The starting design is a nanobody of 119 residues, set against a bacterial secondary thiamine-phosphate synthase enzyme. The complexes described here are computer models, and every binding outcome is a prediction drawn from them rather than a measurement.

Target sequence: MQTLRVTTERHEEMVDITSEVRRAVRDNDWRDGALLVYCPHTTAAITVNEGADPDVQRDILTTLRRLVPLEGDYRHSEGNSDAHVKSSLTGCGQLVVVADGEVKLGTWQHVYFCEFDGPRSRNVWLQFLPGGA

Starting nanobody sequence: QVQLVESGGGLVQAGGTLKLSCAASGSISIFHVMAWYRQAPGKQRELVASIYKKGRTNYADSVKGRFTISKDNAENTLYLRMNSLKPEDTAVYYCKATYITPYVYREYWGQGTQVTVSS

The two are predicted to dock like this:
């Protein structure tokens, strides 16, 4: 397992970690299998989505903000219940295909760390699951 | 539009104390999170500390235990108390406030105040 450090700068933000994931696959010589990209934080998440148009990330965050408002009839004493809900809706992990030593993504796909309660210093766990060739 | 103005910077000897202030032109009680950032020459701007509307705080590892963020809603002012200052703390310090509703996401930045820590 390898740990990536992600520093987020905004309260809500999608950070493109695709390059760091590709570097980890290369540096560890992970050849064929699946890579678990895992967010060990309950107020952040991992998703795979379009990287070419920054309006896609803006639309995702804006829509999540409207669906799960900051203010509501929440009971959590930390006052960040919206971030916990957004984390559960988006998901804490993604499996990424690794074949022939390369991360296999569709043309538009990037791997994003989604911050819902920033700014923070965050971790991402990369766990390789070797597969059959 | 909200304006943020930092003050309290200056030259201080290592081991010294400074208190930075960030005065807002309007109510700070509306901001979901307020924060201090710093930027040293030739480096990227980095988070120093943040404080959320309900008082939860967060600190960069490099300043934890030495710096304290606080706010005073009545005075519309954000503070950063900096103890045990080191030359590595030399930077321009910026105040940031974030306003969030379901339809609006706005960030406001101050112009910065210089902190110089001599050895």

Residues are numbered sequentially along each chain, without an antibody numbering scheme.

The binder's CDR3 lies across the target's R10–E12 loop and the helix bearing R65 and R66. Binder Y105 hydrogen-bonds to the backbone of target H11 and E12, binder E107 pairs with R10, and binder I100 rests against H11, R65 and L70. From CDR1, H32 also meets H11 and L70, while binder Y37 and K96 hydrogen-bond to the backbone of target E9. CDR2 faces the target's D117–R120 stretch, where Y52 bonds to the backbone and R56 forms salt bridges with D117 and nearby E78. Every swap below is in the binder.

## Position 106

Following R106→E in CDR3, the complex is predicted to be about as stable as before. Neither side chain keeps steady contact with the target, which probably explains why reversing the charge matters so little. The starting design remains the current lead.

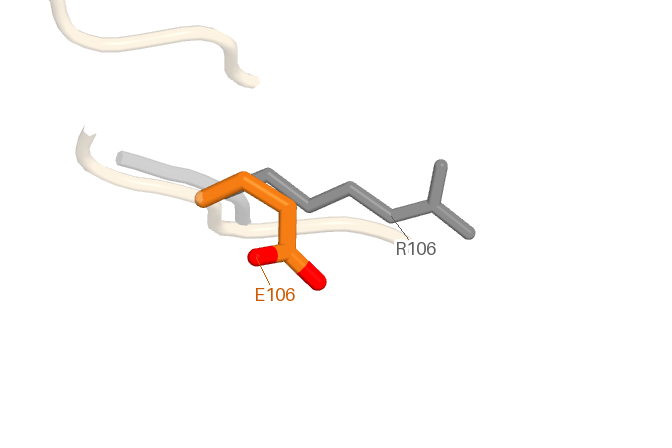
R106→E is shown with the old side chain in gray and the new in orange; target residues, blue in these close-ups, are too distant to appear here. These views use one predicted model apiece and draw its polar contacts as dashes; the description keeps to bonds found in a majority of the models.

## Positions 56 and 96

According to the structural model, R56→K in CDR2 with K96→R in CDR3 decreases binding. In the current lead, R56 pairs with target E78 and D117, and K96 bonds to the E9 backbone. The new design has no reliable placement on the target. Both swaps preserve charge, so side-chain reach or hydrogen-bond geometry may matter at one or both sites. Neither is kept.

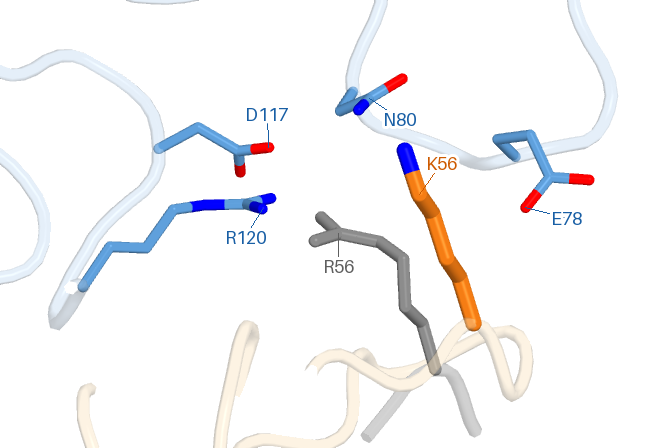
R56→K is shown with target E78, N80, D117 and R120.

## Positions 56 and 103

With R56→L and Y103→S, predicted binding deteriorates sharply relative to the current lead. Leucine cannot form salt bridges with target E78 and D117, and serine lacks the ring that Y103, in CDR3, lays against target R66. Either loss could explain why the model cannot place this design with confidence. Both swaps are dropped.

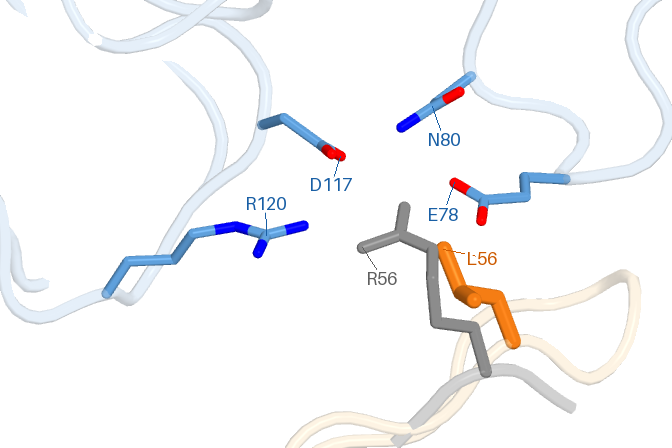
R56→L is shown with target E78, N80, D117 and R120.

## Positions 52 and 58

The model says Y52→H with N58→W, both in CDR2, strengthens the interface. Y52 bonded to the backbone of target D117 and G118; H52 keeps the G118 bond and hydrogen-bonds to D117 itself. N58 only grazed target R120, whereas W58 lies against R120 and S121. A broad indole ring suits an arginine's long, flat-ended side chain, though this design cannot divide the credit between the swaps. It becomes the current lead.

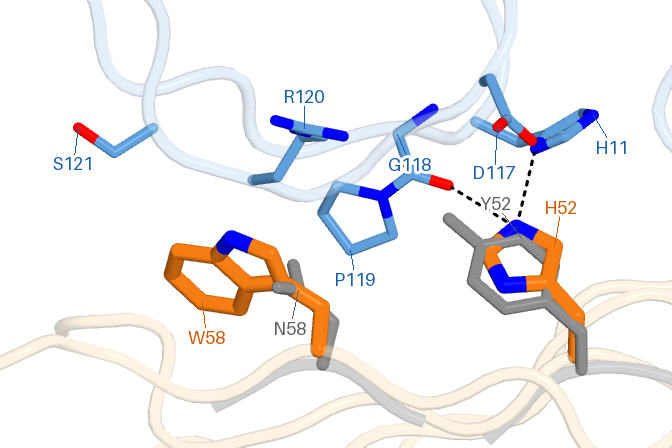
Y52→H and N58→W are shown with target H11 and D117 through S121.

## Positions 33 and 105

Following V33→I in CDR1 and Y105→M in CDR3, the modelled complex is far less stable. V33 sat against target H11 and P119, while Y105 bonded to the H11 and E12 backbone and leaned on R65. Isoleucine adds bulk, and methionine has neither ring nor hydroxyl. No dependable pose emerges to show which matters more, and the current lead stands.

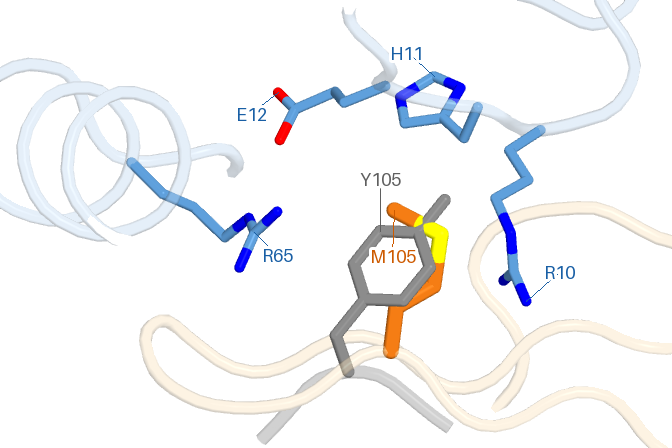
Y105→M is shown with target R10, H11, E12 and R65.

## Position 101

According to the model, T101→S in CDR3 leaves binding essentially unaffected. Both residues merely brush target R65, so threonine's extra methyl group appears to contribute little. T101 stays.

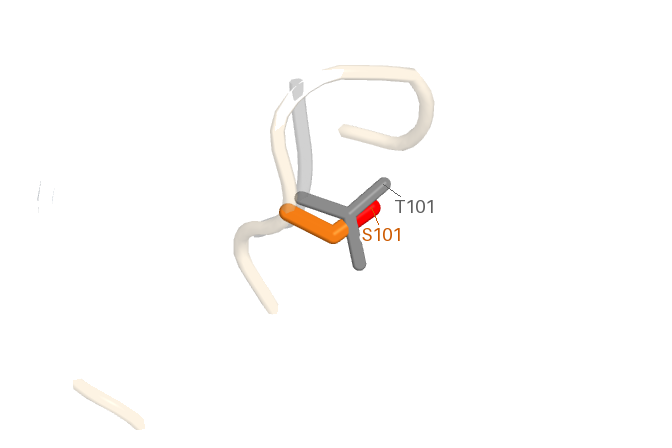
T101→S is shown with no target residue near enough to be drawn.

## Positions 102 and 107

With P102→T and E107→D, both in CDR3, predicted binding improves on the current lead. The backbone of P102 bonded to target R66; that of T102 bonds to R65, and the residue rests against R66. The shorter D107 keeps the salt bridge to target R10 but loses E107's packing there.

Neighbouring residues adjust too. The backbone of binder T101 gains a bond to R65, and Y103 moves from R66 to target T62, while Y105 leaves R65 and H32 leaves L70. Removing proline's constraint may let the loop settle differently along the helix, but neither swap is tested alone. Both carry forward.

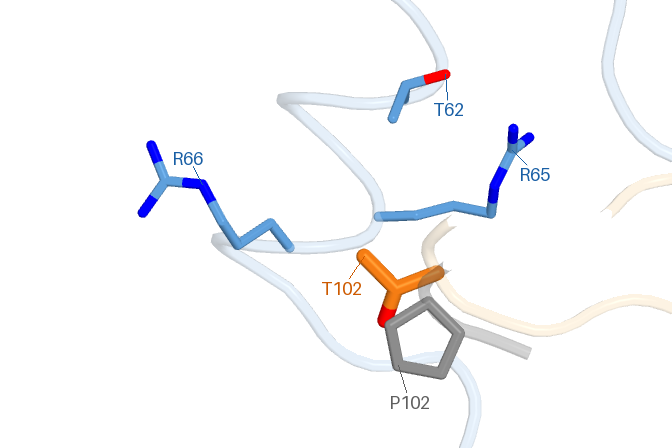
P102→T is shown with target T62, R65 and R66.

## Positions 53 and 105

The model says K53→R in CDR2 with Y105→F weakens the interface. R53 keeps the salt bridge that K53 made with target E71. F105 lies against target R10, H11 and E12 but lacks tyrosine's hydrogen bonds to the H11 and E12 backbone. The missing hydroxyl is the likelier cause, although the lysine swap may contribute. Neither is retained.

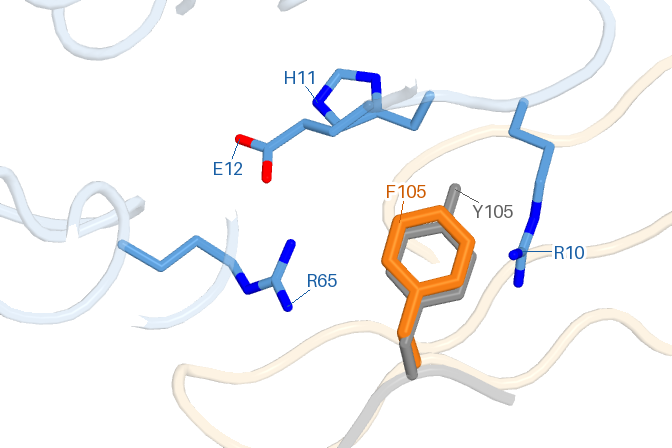
Y105→F is shown with target R10, H11, E12 and R65.

## Positions 33 and 105 again

Following V33→L and Y105→F, the complex is predicted to be much less stable, with no trustworthy pose. In the current lead, V33 touches target P119 and Y105 bonds to the H11–E12 backbone. F105 still allowed a defined pose in the previous design, which hints that leucine fits poorly at 33, as the similarly enlarged isoleucine may have. The current lead is unchanged.

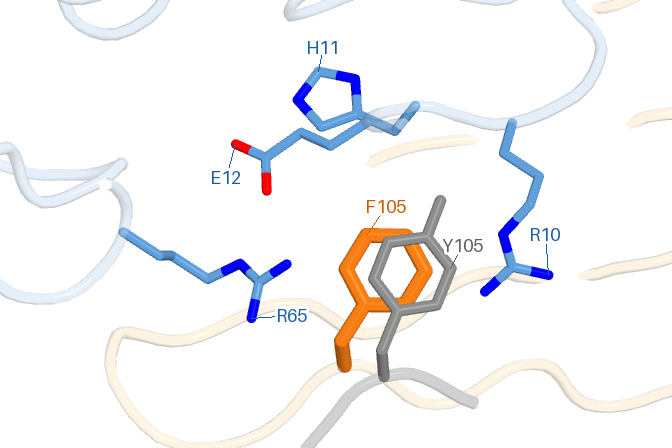
Y105→F is shown beside target R10, H11, E12 and R65.

## Positions 32 and 58

According to the structural model, H32→Y with W58→N decreases binding. Y32 reaches target L70 and still touches H11, but gives up histidine's hydrogen bond to H11. N58 scarcely reaches R120, so tryptophan's packing on R120 and S121 disappears. Binder V33 also loses P119, and H52 loses its bond to G118. With losses at both sites, the cause is unresolved, and both swaps are discarded.

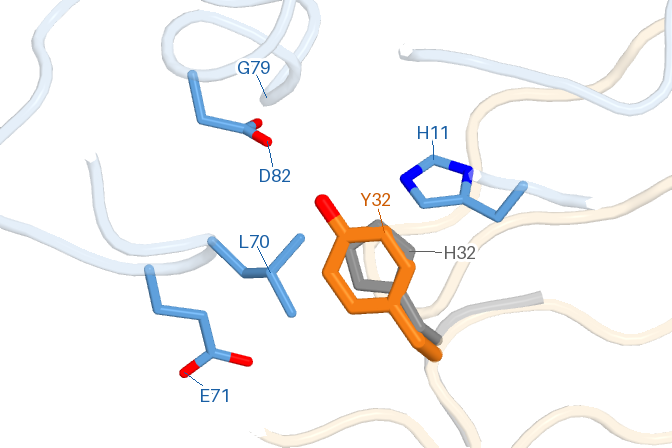
H32→Y is shown with target H11, L70, E71, G79 and D82.

## Position 58

With W58→T alone, computed binding deteriorates relative to the current lead. Threonine only skims target P119 and R120, and binder H52 again loses its bond to the G118 backbone. This design isolates the tryptophan's value: its large ring seems to cover R120 and S121 in a way a small polar side chain cannot. W58 stays.

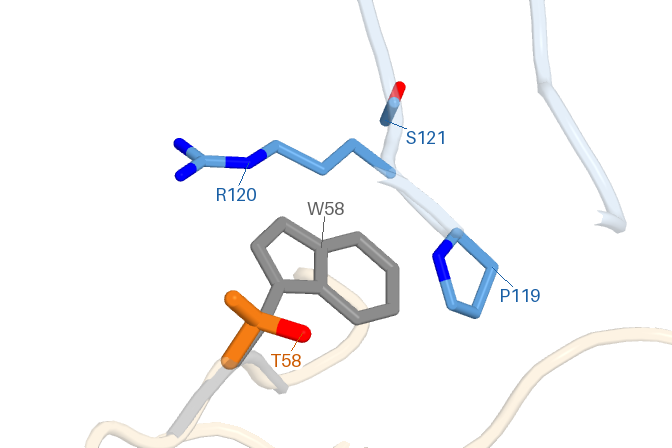
W58→T is shown with target P119, R120 and S121.

## Positions 96 and 105

The model says K96→Y with Y105→W greatly weakens the interface. Y96 makes no lasting contact, forfeiting lysine's bond to the target E9 backbone. W105 spreads over target R10, H11, E12 and R65 but makes none of tyrosine's backbone bonds. Elsewhere, binder H52 loses its bonds to D117 and G118, and V33 shifts from P119 to H11. Extra packing apparently does not repay the lost hydrogen bonds. Neither swap is kept.

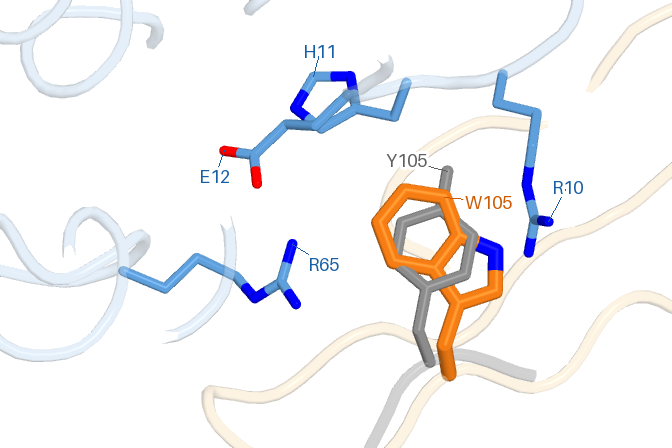
Y105→W is shown with target R10, H11, E12 and R65.

## Position 102

Following T102→R, the predicted complex is less stable. R102 bonds to the backbone of target R66 and lies against R66 and P69, but the binder backbone at 101 and 102 no longer bonds to R65. Y103 returns from T62 to R66, and R56 loses its packing on E78, while H32 and Y105 gain contact with L70 and H11 respectively. A long, positive side chain beside two target arginines may unsettle the loop. T102 remains.

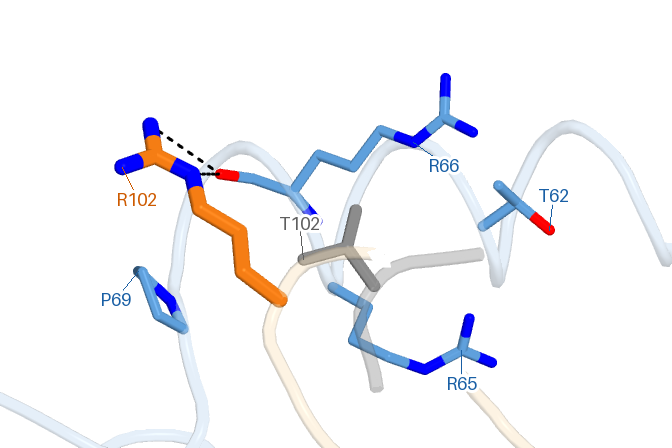
T102→R is shown with target T62, R65, R66 and P69.

## Positions 56 and 96 again

According to the model, R56→K with K96→I decreases binding severely, leaving no convincing pose. In the current lead, R56 rests against target E78 and N80 and pairs with E78 and D117, an arrangement lysine's single amino group may be unable to span. Isoleucine cannot replace K96's hydrogen bond to the E9 backbone. The effects cannot be separated, and both swaps are dropped.

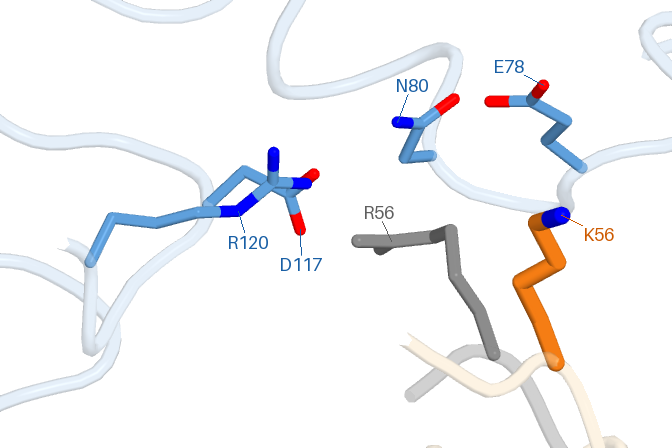
R56→K is shown beside target E78, N80, D117 and R120.

## Positions 58 and 102

With W58→E and T102→E, predicted binding falls far below that of the current lead. E58 forms a salt bridge with target R120 and packs against it, but loses S121. E102 hardly meets R65 or R66, and the binder's backbone bonds to R65 vanish. Binder H52 also loses its G118 bond, and R56 its contact with N80. Offering acids to these arginines seems a poor exchange for close fit, so the current lead stands.

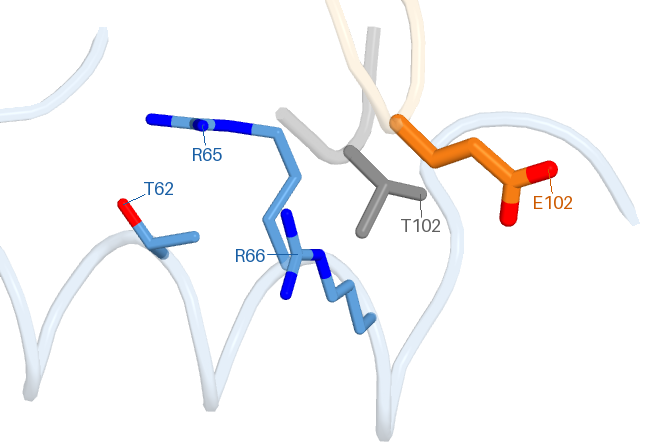
T102→E is shown with target T62, R65 and R66.

## Positions 32 and 50

The model says H32→W in CDR1 with S50→V in CDR2 strengthens the interface. W32 keeps the hydrogen bond to target H11 and extends the packing to L70 and E71. Like histidine, and unlike tyrosine, it has a ring nitrogen available for that bond. V50 sets a nonpolar side chain against target P119, which serine only grazed.

Binder V33 gains contact with H11, while H52 trades its hydrogen bonds for packing on D117, so those bonds appear dispensable here. Either swap could supply the gain, and the pair becomes the current lead.

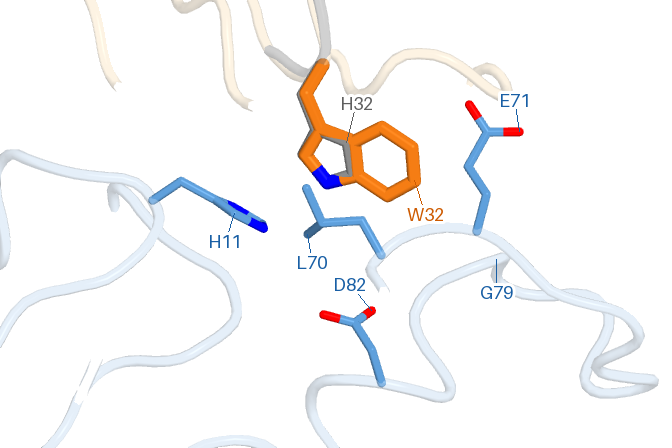
H32→W is shown with target H11, L70, E71, G79 and D82.

## Position 98

Following T98→S in CDR3, the complex is predicted to be more stable. Neither residue touches the target consistently, so the contacts do not explain the gain. The swap is kept.

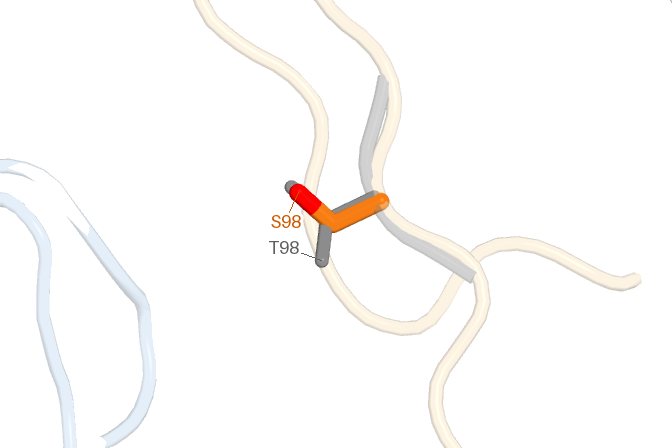
T98→S is shown with no target residue close enough to appear.

## What the target favors

The best design overall carries H32→W, S50→V, Y52→H, N58→W, T98→S, P102→T and E107→D. It is predicted to bind far better than the starting design, and its interface is modelled with confidence.

Final nanobody sequence: QVQLVESGGGLVQAGGTLKLSCAASGSISIFWVMAWYRQAPGKQRELVAVIHKKGRTWYADSVKGRFTISKDNAENTLYLRMNSLKPEDTAVYYCKASYITTYVYRDYWGQGTQVTVSS

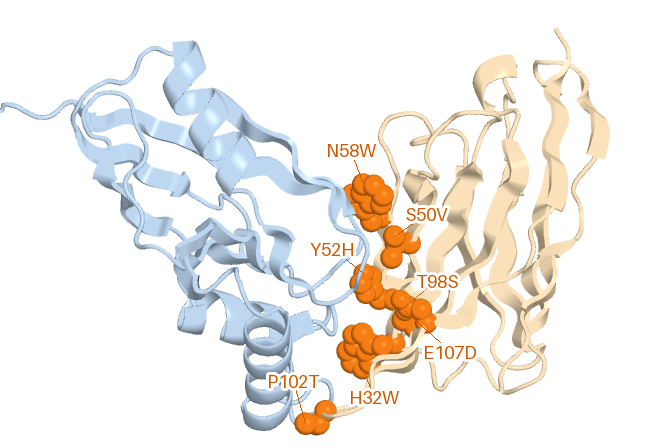
The whole final complex is shown with the target in pale blue, the binder in pale orange and the side chains that differ from the start as orange spheres.

The predictions favor broad rings at two binder positions: tryptophan at 58, over target R120 and S121, and tryptophan at 32, which bonds to H11 while covering L70 and E71. Compact nonpolar residues suit the surface nearby, with V33 against target H11, V50 against P119 and I100 against H11 and L70. Along the target helix, they favor a small, neutral threonine at 102, with the binder backbone bonding to R65.

Polar anchors complete the interface. Binder Y105, K96 and Y37 bond to the backbone of the target's E9–E12 loop, R56 pairs with E78 and D117, K53 with E71, and an acid at 107 with R10.

The models disfavor small polar residues at 58 and arginine at 102. On the less certain evidence of paired swaps, they also argue against enlarging V33, placing glutamates at 58 and 102, or replacing R56, K96 or Y105, even with close chemical relatives.